Interviewer: The target is an N-acetyltransferase from Eubacteriales: MEWNVEENRLYSQEENGELIAEATFERKENGDININHVYVNPKMRGQSLADKTMKAMVDYLREEGCKATATCTYADSWFDKNKELCKDILSKYKEM

The starting binder is a nanobody, numbered sequentially along its chain: QVQLVETGGGSVQAGDSLTLSCAASERIDSFRVMGWYRQVPGKEREPVAALNLKYGYTNYADSVEGRFTISRDNAKNTMYLRMSSLKPEDTAVYYCAAHRRLRGLTYESYWGQGTQVTVSS

Predicted structure:
């Protein structure tokens, strides 16, 4: 999948412009990124698109030198399941 | 083409301070992120500190937070790591790195040659 990055979103889309998957986020005052939404196009079967979206977010966080919190329930649960793998990019200041 | 040169390493005693410098061959504001990594023989290279050059925020490994400070001087094309309250476990080869964002999630990375820091008890 090809990922595009904007100031507050990371997304992938079809050539015709139809959105495949998206994560949106906001920058907190301490520099951490809060992931607030994950979208997967319902017309596209379970190709693990939400999991792929979170893996792309982890790549983005590492390359940008940022840590993350999640108010999105999917992202929060995903980080809980993947804690060990994500220790380097999980913020200790969850509710600042 | 981009060259990064670390200086300032050496041998010191526990509790001492050192400042590492990373001089770049081009303007550092052309990079998205610059940072410091360290490696102990037999272990993987680990991140120590990062500076996001677009947003200005810094990020530190838990093991060094409160003791180390990353900073920059754009006029000198130089990034610094001020290390205080050094411990024997900080002994490692320290590398500076710079990352330029190309497209999407693709980054181009440049690495220095490394400088040894040795902290005796």
């Amino acid at each position: 999948m090809e990922w595009n990055v904007e100031e507050n979103r990371l997304y992938s889309q079809e050539e015709n412009g139809e959105l495949i998957a998206e994560a949106t986020f906001e920058r907190k005052e301490n520099g951490d990124i809060n992931i607030n939404h994950v979208y997967v196009n319902p017309k596209m079967r379970g190709q693990s698109l939400a999991d792929k979206t979170m893996k792309a977010m982890v790549d983005y966080l590492r390359e940008e030198g940022c840590k993350a919190t999640a108010t999105c329930t999917y992202a929060d649960s995903w980080f809980d399941k993947n804690k060990e793998l994500c220790k380097d990019i999980l913020s200790k200041y969850k509710e600042m | 083409q981009v060259q990064l040169v670390e200086t300032g390493g050496g041998s010191v005693q526990a509790g001492d301070s050192l400042t590492l410098s990373c001089a770049a061959s081009e303007r550092i504001d052309s990079f998205r992120v610059m940072g410091w990594y360290r490696q102990v023989p037999g272990k993987e290279r680990e991140p120590v500190a990062a500076l996001n050059l677009k947003y200005g925020y810094t990020n530190y490994a838990d093991s060094v937070e409160g003791r180390f400070t990353i900073s920059r001087d754009n006029a000198k094309n130089t990034m610094y790591l001020r290390m205080s309250s050094l411990k024997p476990e900080d002994t490692a080869v320290y590398y500076c790195a710079a990352h330029r964002r190309l497209r999407g999630l693709t980054y181009e990375s440049y690495w220095g040659q490394g400088t040894q820091v040795t902290v005796s008890s």

Where do they meet?

Designer: The site centres on a target helix bearing Tyr60, Glu63 and Glu64. The binder's CDR3 reaches that helix and a greasy patch around the target's Trp3, Val5 and Leu10. CDR1 and CDR2 also meet Glu64, while CDR2 and the framework extend toward the target's Arg27, Lys67 and Lys92. None of these binders has been made or assayed, so every structure and outcome is a prediction. Each round is compared with the best design so far, the reference.

Interviewer: What does swapping tyrosine 57 to phenylalanine in CDR2 do?

Designer: Predicted binding is improved, and this becomes the reference. Tyrosine rests against the target's Gly31; phenylalanine also reaches Gly65 and Cys66. Without its hydroxyl, the ring may settle more closely on that surface.

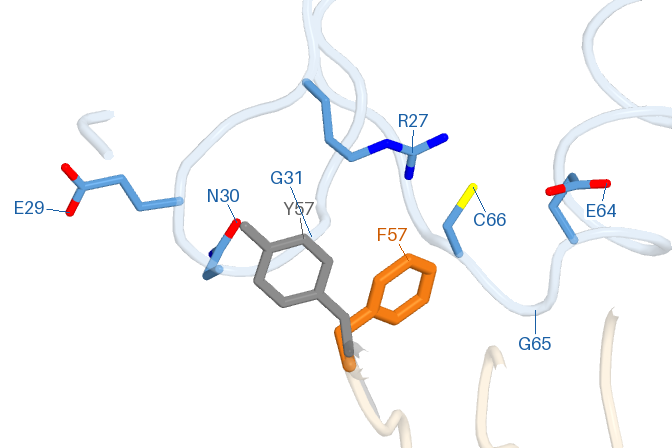
Tyrosine 57 to phenylalanine near the target's Gly31, Gly65 and Cys66, with the old side chain gray, the new one orange and target residues blue. Throughout, dashed lines are the polar contacts of just the one model drawn; the text counts only contacts that most of the models share.

Interviewer: And serine 109 to threonine, in CDR3?

Designer: Predicted binding is unchanged, so serine stays. It has no lasting target contact, and threonine only grazes the target's Glu63. The binder's His99 gains a hydrogen bond to that glutamate, without evident benefit.

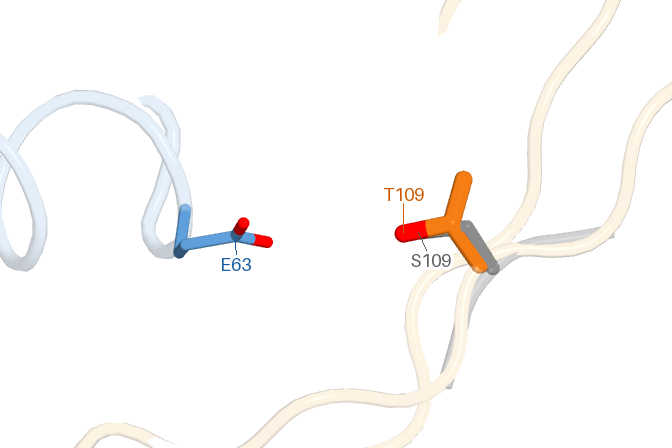
Serine 109 to threonine, with the target's Glu63.

Interviewer: What about leucine 105 to tyrosine, also in CDR3?

Designer: It underperforms badly in silico. Leucine nestles among the target's Trp3, Val5, Leu10, Ala56 and Tyr60. With tyrosine, no reliable bound arrangement emerges. A rigid ring with a polar tip is probably too much for that hydrophobic pocket.

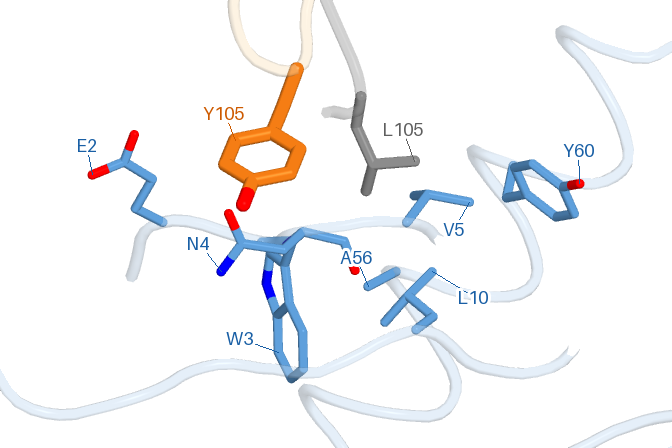
Leucine 105 to tyrosine, overlaid on the earlier pose, among the target's Trp3, Val5, Leu10, Ala56 and Tyr60.

Interviewer: How does tyrosine 55 to arginine fare in CDR2?

Designer: Predicted binding is much weaker. Tyrosine lies against the target's Arg27. Arginine does too, and forms a salt bridge with the target's Glu7, but it brings positive charges together, which likely costs more than the bridge returns. The binder's Asn52 also loses a hydrogen bond to the target's Glu64.

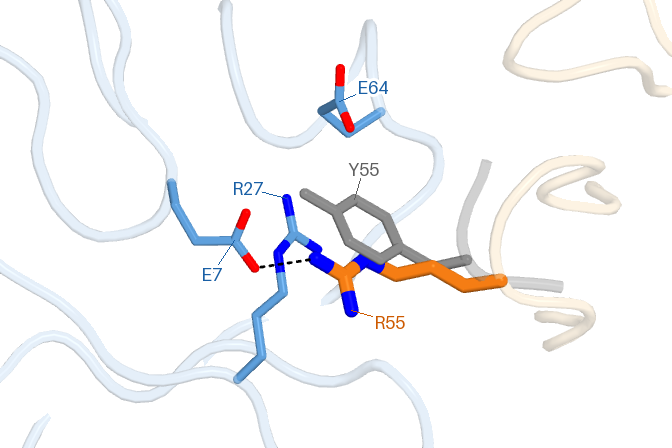
Tyrosine 55 to arginine, with the target's Glu7, Arg27 and Glu64.

Interviewer: Take histidine 99 to tyrosine, in CDR3.

Designer: Predicted binding is sharply reduced. Histidine just brushes the target's Glu63, and the tyrosine variant cannot be placed with confidence. The larger ring may not fit, though so light a starting contact explains little.

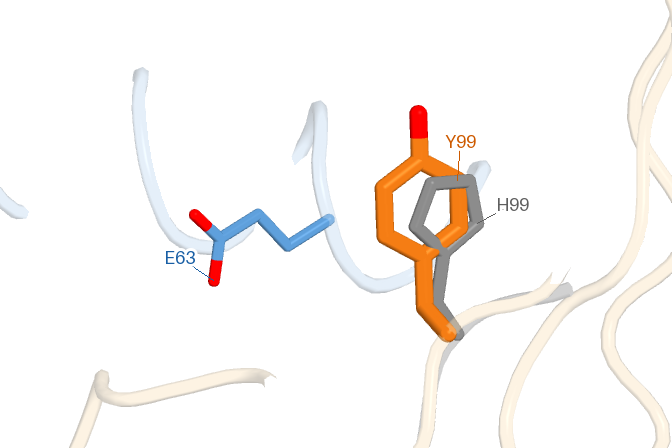
Histidine 99 to tyrosine beside the target's Glu63.

Interviewer: What happens with phenylalanine 57 back to tyrosine, histidine 99 to arginine and, also in CDR3, threonine 106 to isoleucine?

Designer: The combination outperforms the reference in silico and replaces it. Arg99 lies along the target's Glu63, forms a salt bridge with it, and hydrogen-bonds to the backbone of Arg62 and Glu63. Tyr57 retreats to the target's Gly31, and neither residue at 106 makes steady contact. The binder's Asp62 gains a salt bridge to the target's Lys67, and its Tyr107 gains packing against Glu64. Arginine looks the likeliest contributor, but this round cannot separate the swaps.

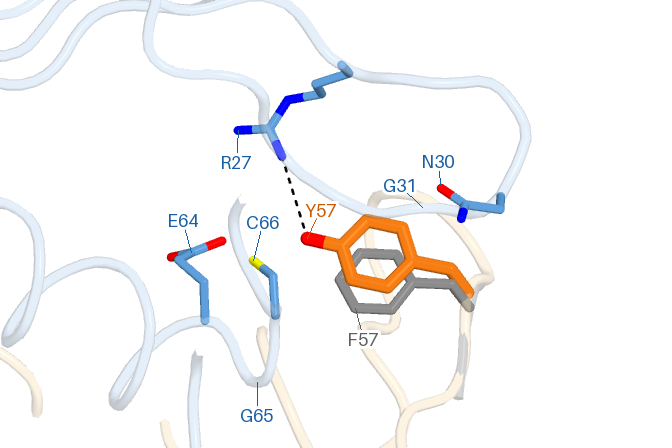
Phenylalanine 57 to tyrosine, with the target's Gly31, Gly65 and Cys66.

Interviewer: Suppose we combine tyrosine 55 to phenylalanine, tyrosine 57 to arginine and CDR3's tyrosine 107 to histidine.

Designer: Predicted binding is far weaker. Phe55 adds the target's Gly31 to its Arg27 contact. Arg57 leaves Gly31 for Asp32, Cys66 and Lys67, forming a salt bridge with the aspartate. His107 keeps the target's Glu63 but loses tyrosine's packing and hydrogen bond with Glu64. The binder's Arg101 trades its bond to the target's Val5 backbone for a salt bridge with Glu64, and the framework lets go of Lys67. No single swap can be blamed.

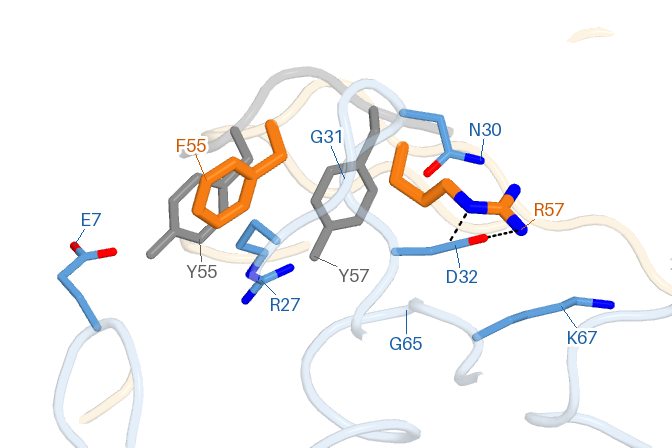
Tyrosine 57 to arginine and tyrosine 55 to phenylalanine, near the target's Arg27, Gly31, Asp32 and Lys67.

Interviewer: And tyrosine 107 to asparagine alone?

Designer: It underperforms heavily in silico, with no dependable model of the complex. Tyrosine covers the target's Glu63 and Glu64 and hydrogen-bonds to the latter. Asparagine can form hydrogen bonds too, but presumably lacks the reach and broad face needed here.

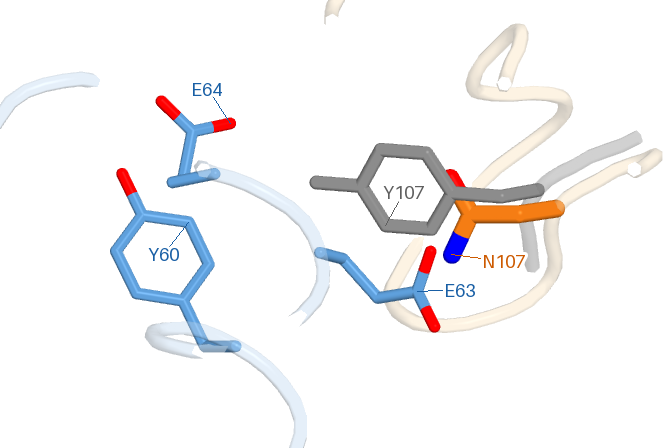
Tyrosine 107 to asparagine, with the target's Tyr60, Glu63 and Glu64.

Interviewer: What does arginine 99 to lysine do?

Designer: Predicted binding holds steady, and arginine stays. Lysine reproduces the packing and salt bridge with the target's Glu63, along with the backbone hydrogen bonds. Either long, positive side chain seems to serve.

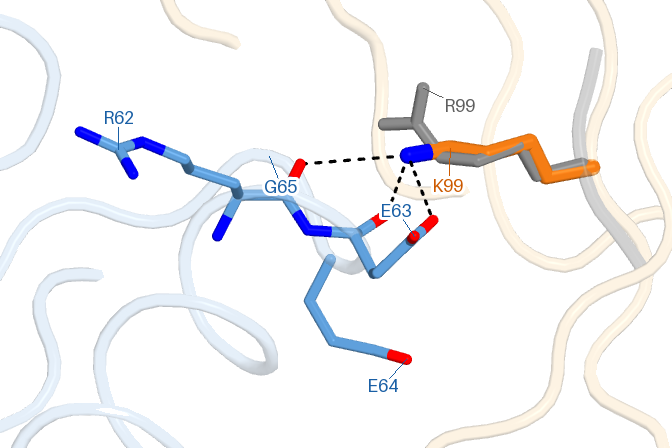
Arginine 99 to lysine, with the target's Arg62 and Glu63.

Interviewer: How about tyrosine 55 to threonine?

Designer: Predicted binding is essentially unchanged, so the reference stands. Threonine scarcely reaches the target's Arg27. The binder's Ala50 and Tyr57 pick up the target's Gly65 and Asn30, respectively, while its Asn52 and Arg101 lose hydrogen bonds to Glu64 and Val5. The ring appears dispensable, which points to charge as arginine's problem here.

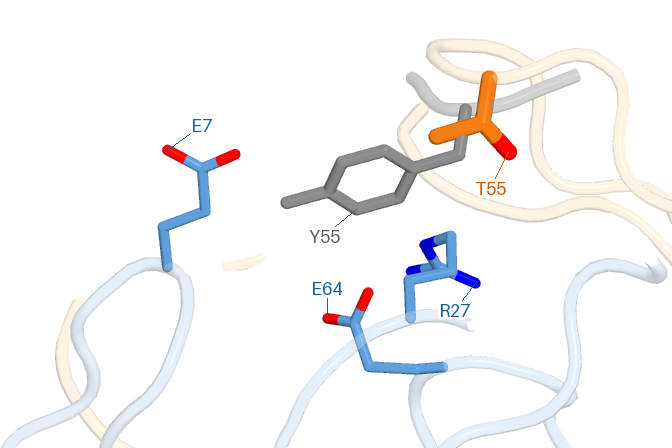
Tyrosine 55 to threonine, with the target's Glu7, Arg27 and Glu64.

Interviewer: And alanine 50 to glutamine, in CDR2?

Designer: The predictions show no real difference, and alanine remains. It skims the target's Gly65, and glutamine adds only a faint touch on Arg62. The binder's Arg101 again trades its Val5 hydrogen bond for a Glu64 salt bridge, and the framework releases the target's Lys67, apparently at no net cost.

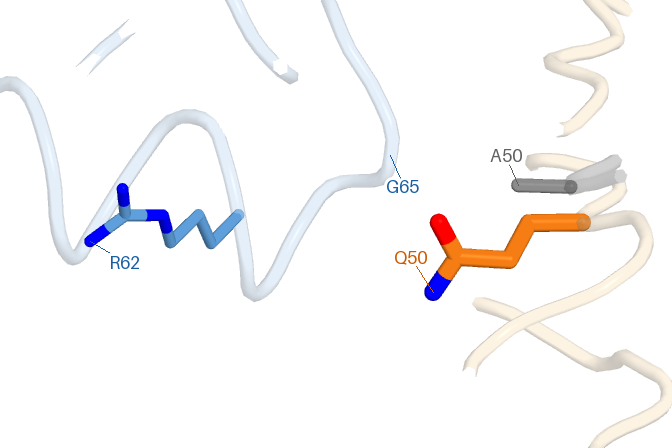
Alanine 50 to glutamine near the target's Arg62 and Gly65.

Interviewer: What comes of lysine 54 to tyrosine, in the same loop?

Designer: Predicted binding is stronger, making this the reference. Despite its opposite charge, lysine hardly meets the target's Glu7, whereas tyrosine hydrogen-bonds to it. The stiffer side chain may hold its donor in place better than flexible lysine does.

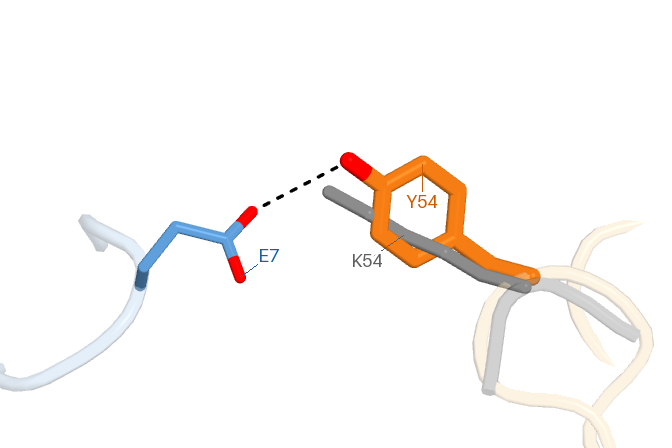
Lysine 54 to tyrosine beside the target's Glu7.

Interviewer: What about arginine 101 to glutamate, in CDR3?

Designer: Predicted binding is greatly reduced, and no convincing placement is found. Arginine leans on the target's Val5 and, in some variants, pairs with Glu64. Glutamate is shorter and brings negative charge to an acidic neighbourhood, so repulsion is a plausible cause.

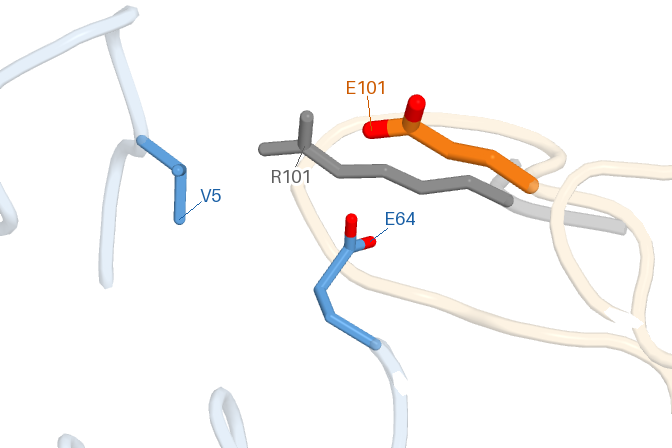
Arginine 101 to glutamate, overlaid on the earlier pose, with the target's Val5 and Glu64.

Interviewer: And returning arginine 99 to histidine?

Designer: That underperforms in silico. Histidine makes a hydrogen bond to the target's Glu63, but the salt bridge, packing and backbone bonds disappear. This isolates position 99 and supports arginine's contribution to the earlier combined gain.

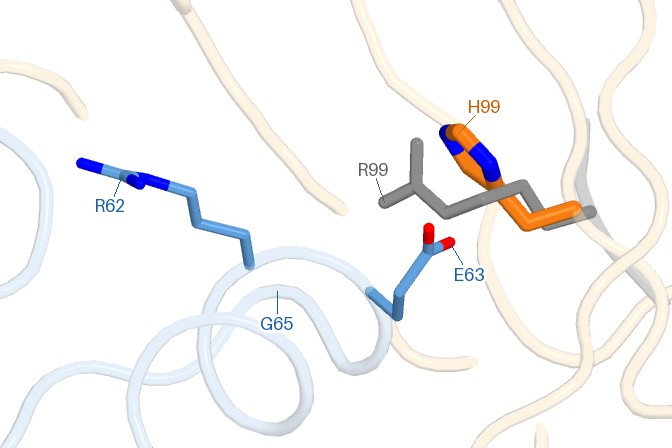
Arginine 99 to histidine, with the target's Arg62 and Glu63.

Interviewer: Consider asparagine 59 to proline in CDR2, together with arginine 99 to lysine and tyrosine 107 to serine.

Designer: Predicted binding is much weaker, with no trustworthy pose to inspect. In the reference, Asn59 rests on the target's Lys67, Arg99 holds Glu63, and Tyr107 spans Glu63 and Glu64. Lysine alone was tolerated, so suspicion falls on losing the ring or on proline constraining the backbone. This round cannot distinguish them.

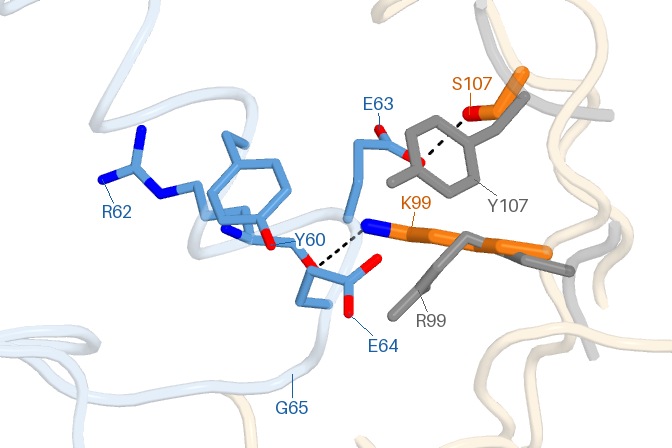
Arginine 99 to lysine and tyrosine 107 to serine, near the target's Arg62, Glu63 and Glu64.

Interviewer: How does arginine 99 to glutamate fare?

Designer: It underperforms severely in silico, and the binder finds no well-defined position. Glutamate would face the target's Glu63 with like charge, and it cannot donate arginine's hydrogen bonds to the backbone there.

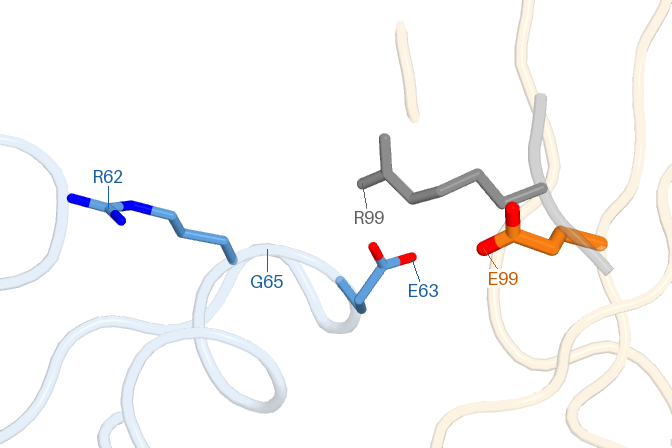
Arginine 99 to glutamate, with the target's Arg62 and Glu63.

Interviewer: What about leucine 105 to methionine?

Designer: Predicted binding is reduced. Methionine keeps all of leucine's target partners and adds Asp59, while the binder's Arg101 slips off the target's Val5. Compact, branched leucine probably fits the pocket more snugly than a longer, flexible chain.

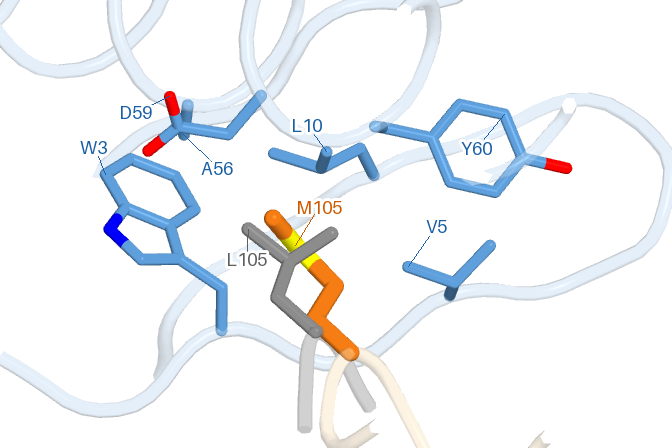
Leucine 105 to methionine among the target's Trp3, Val5, Leu10, Ala56, Asp59 and Tyr60.

Interviewer: And valine 33 to leucine, in CDR1?

Designer: Predicted binding is weaker. Valine sits against the target's Glu64, and leucine extends to Gly65 too. The framework loses its bonds to the target's Lys67 and Tyr93, while the binder's Asp62 and Arg101 gain salt bridges to Lys92 and Glu64, respectively. Extra bulk may shift the binder, though a similar release of Lys67 was harmless with glutamine at 50.

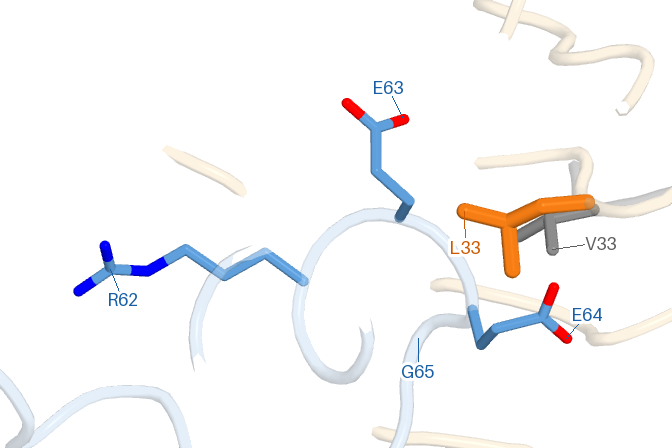
Valine 33 to leucine, with the target's Glu64 and Gly65.

Interviewer: Which design comes out best overall?

Designer: The one carrying lysine 54 to tyrosine, histidine 99 to arginine and threonine 106 to isoleucine, with tyrosine restored at 57. Its predicted binding is far stronger than the start's, and its interface is confidently modelled.

Its sequence is: QVQLVETGGGSVQAGDSLTLSCAASERIDSFRVMGWYRQVPGKEREPVAALNLYYGYTNYADSVEGRFTISRDNAKNTMYLRMSSLKPEDTAVYYCAARRRLRGLIYESYWGQGTQVTVSS

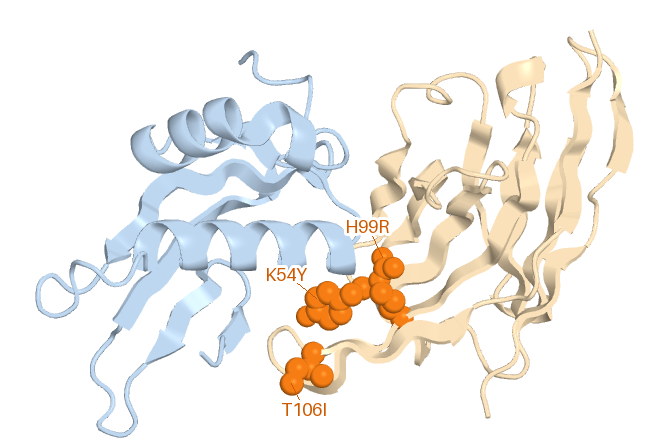
The final complex, with the target pale blue, the binder pale orange and side chains that differ from the start as orange spheres.

Interviewer: So what does this target want from a binder?

Designer: The predictions favor leucine at binder position 105 for the hydrophobic pocket, arginine or lysine at 99 for the target's Glu63, and tyrosine at 107 across Glu63 and Glu64. They also favor arginine at 101 near the target's Val5, tyrosine at 54 for Glu7, and compact valine at 33. The binder's Arg32 and Asn52 hold Glu64 as well, but were never varied. Phenylalanine at 57 helps in the starting design and is untested in the final one, and the effect of Ile106 was never isolated. Binder positions 50 and 109 tolerate the swaps tried, and 55 accepts threonine.

The models argue against negative charge at 99 or 101, positive charge at 55 beside the target's Arg27, tyrosine at 99 or 105, and a small side chain at 107. Fit and local charge appear to matter more than simply adding contacts.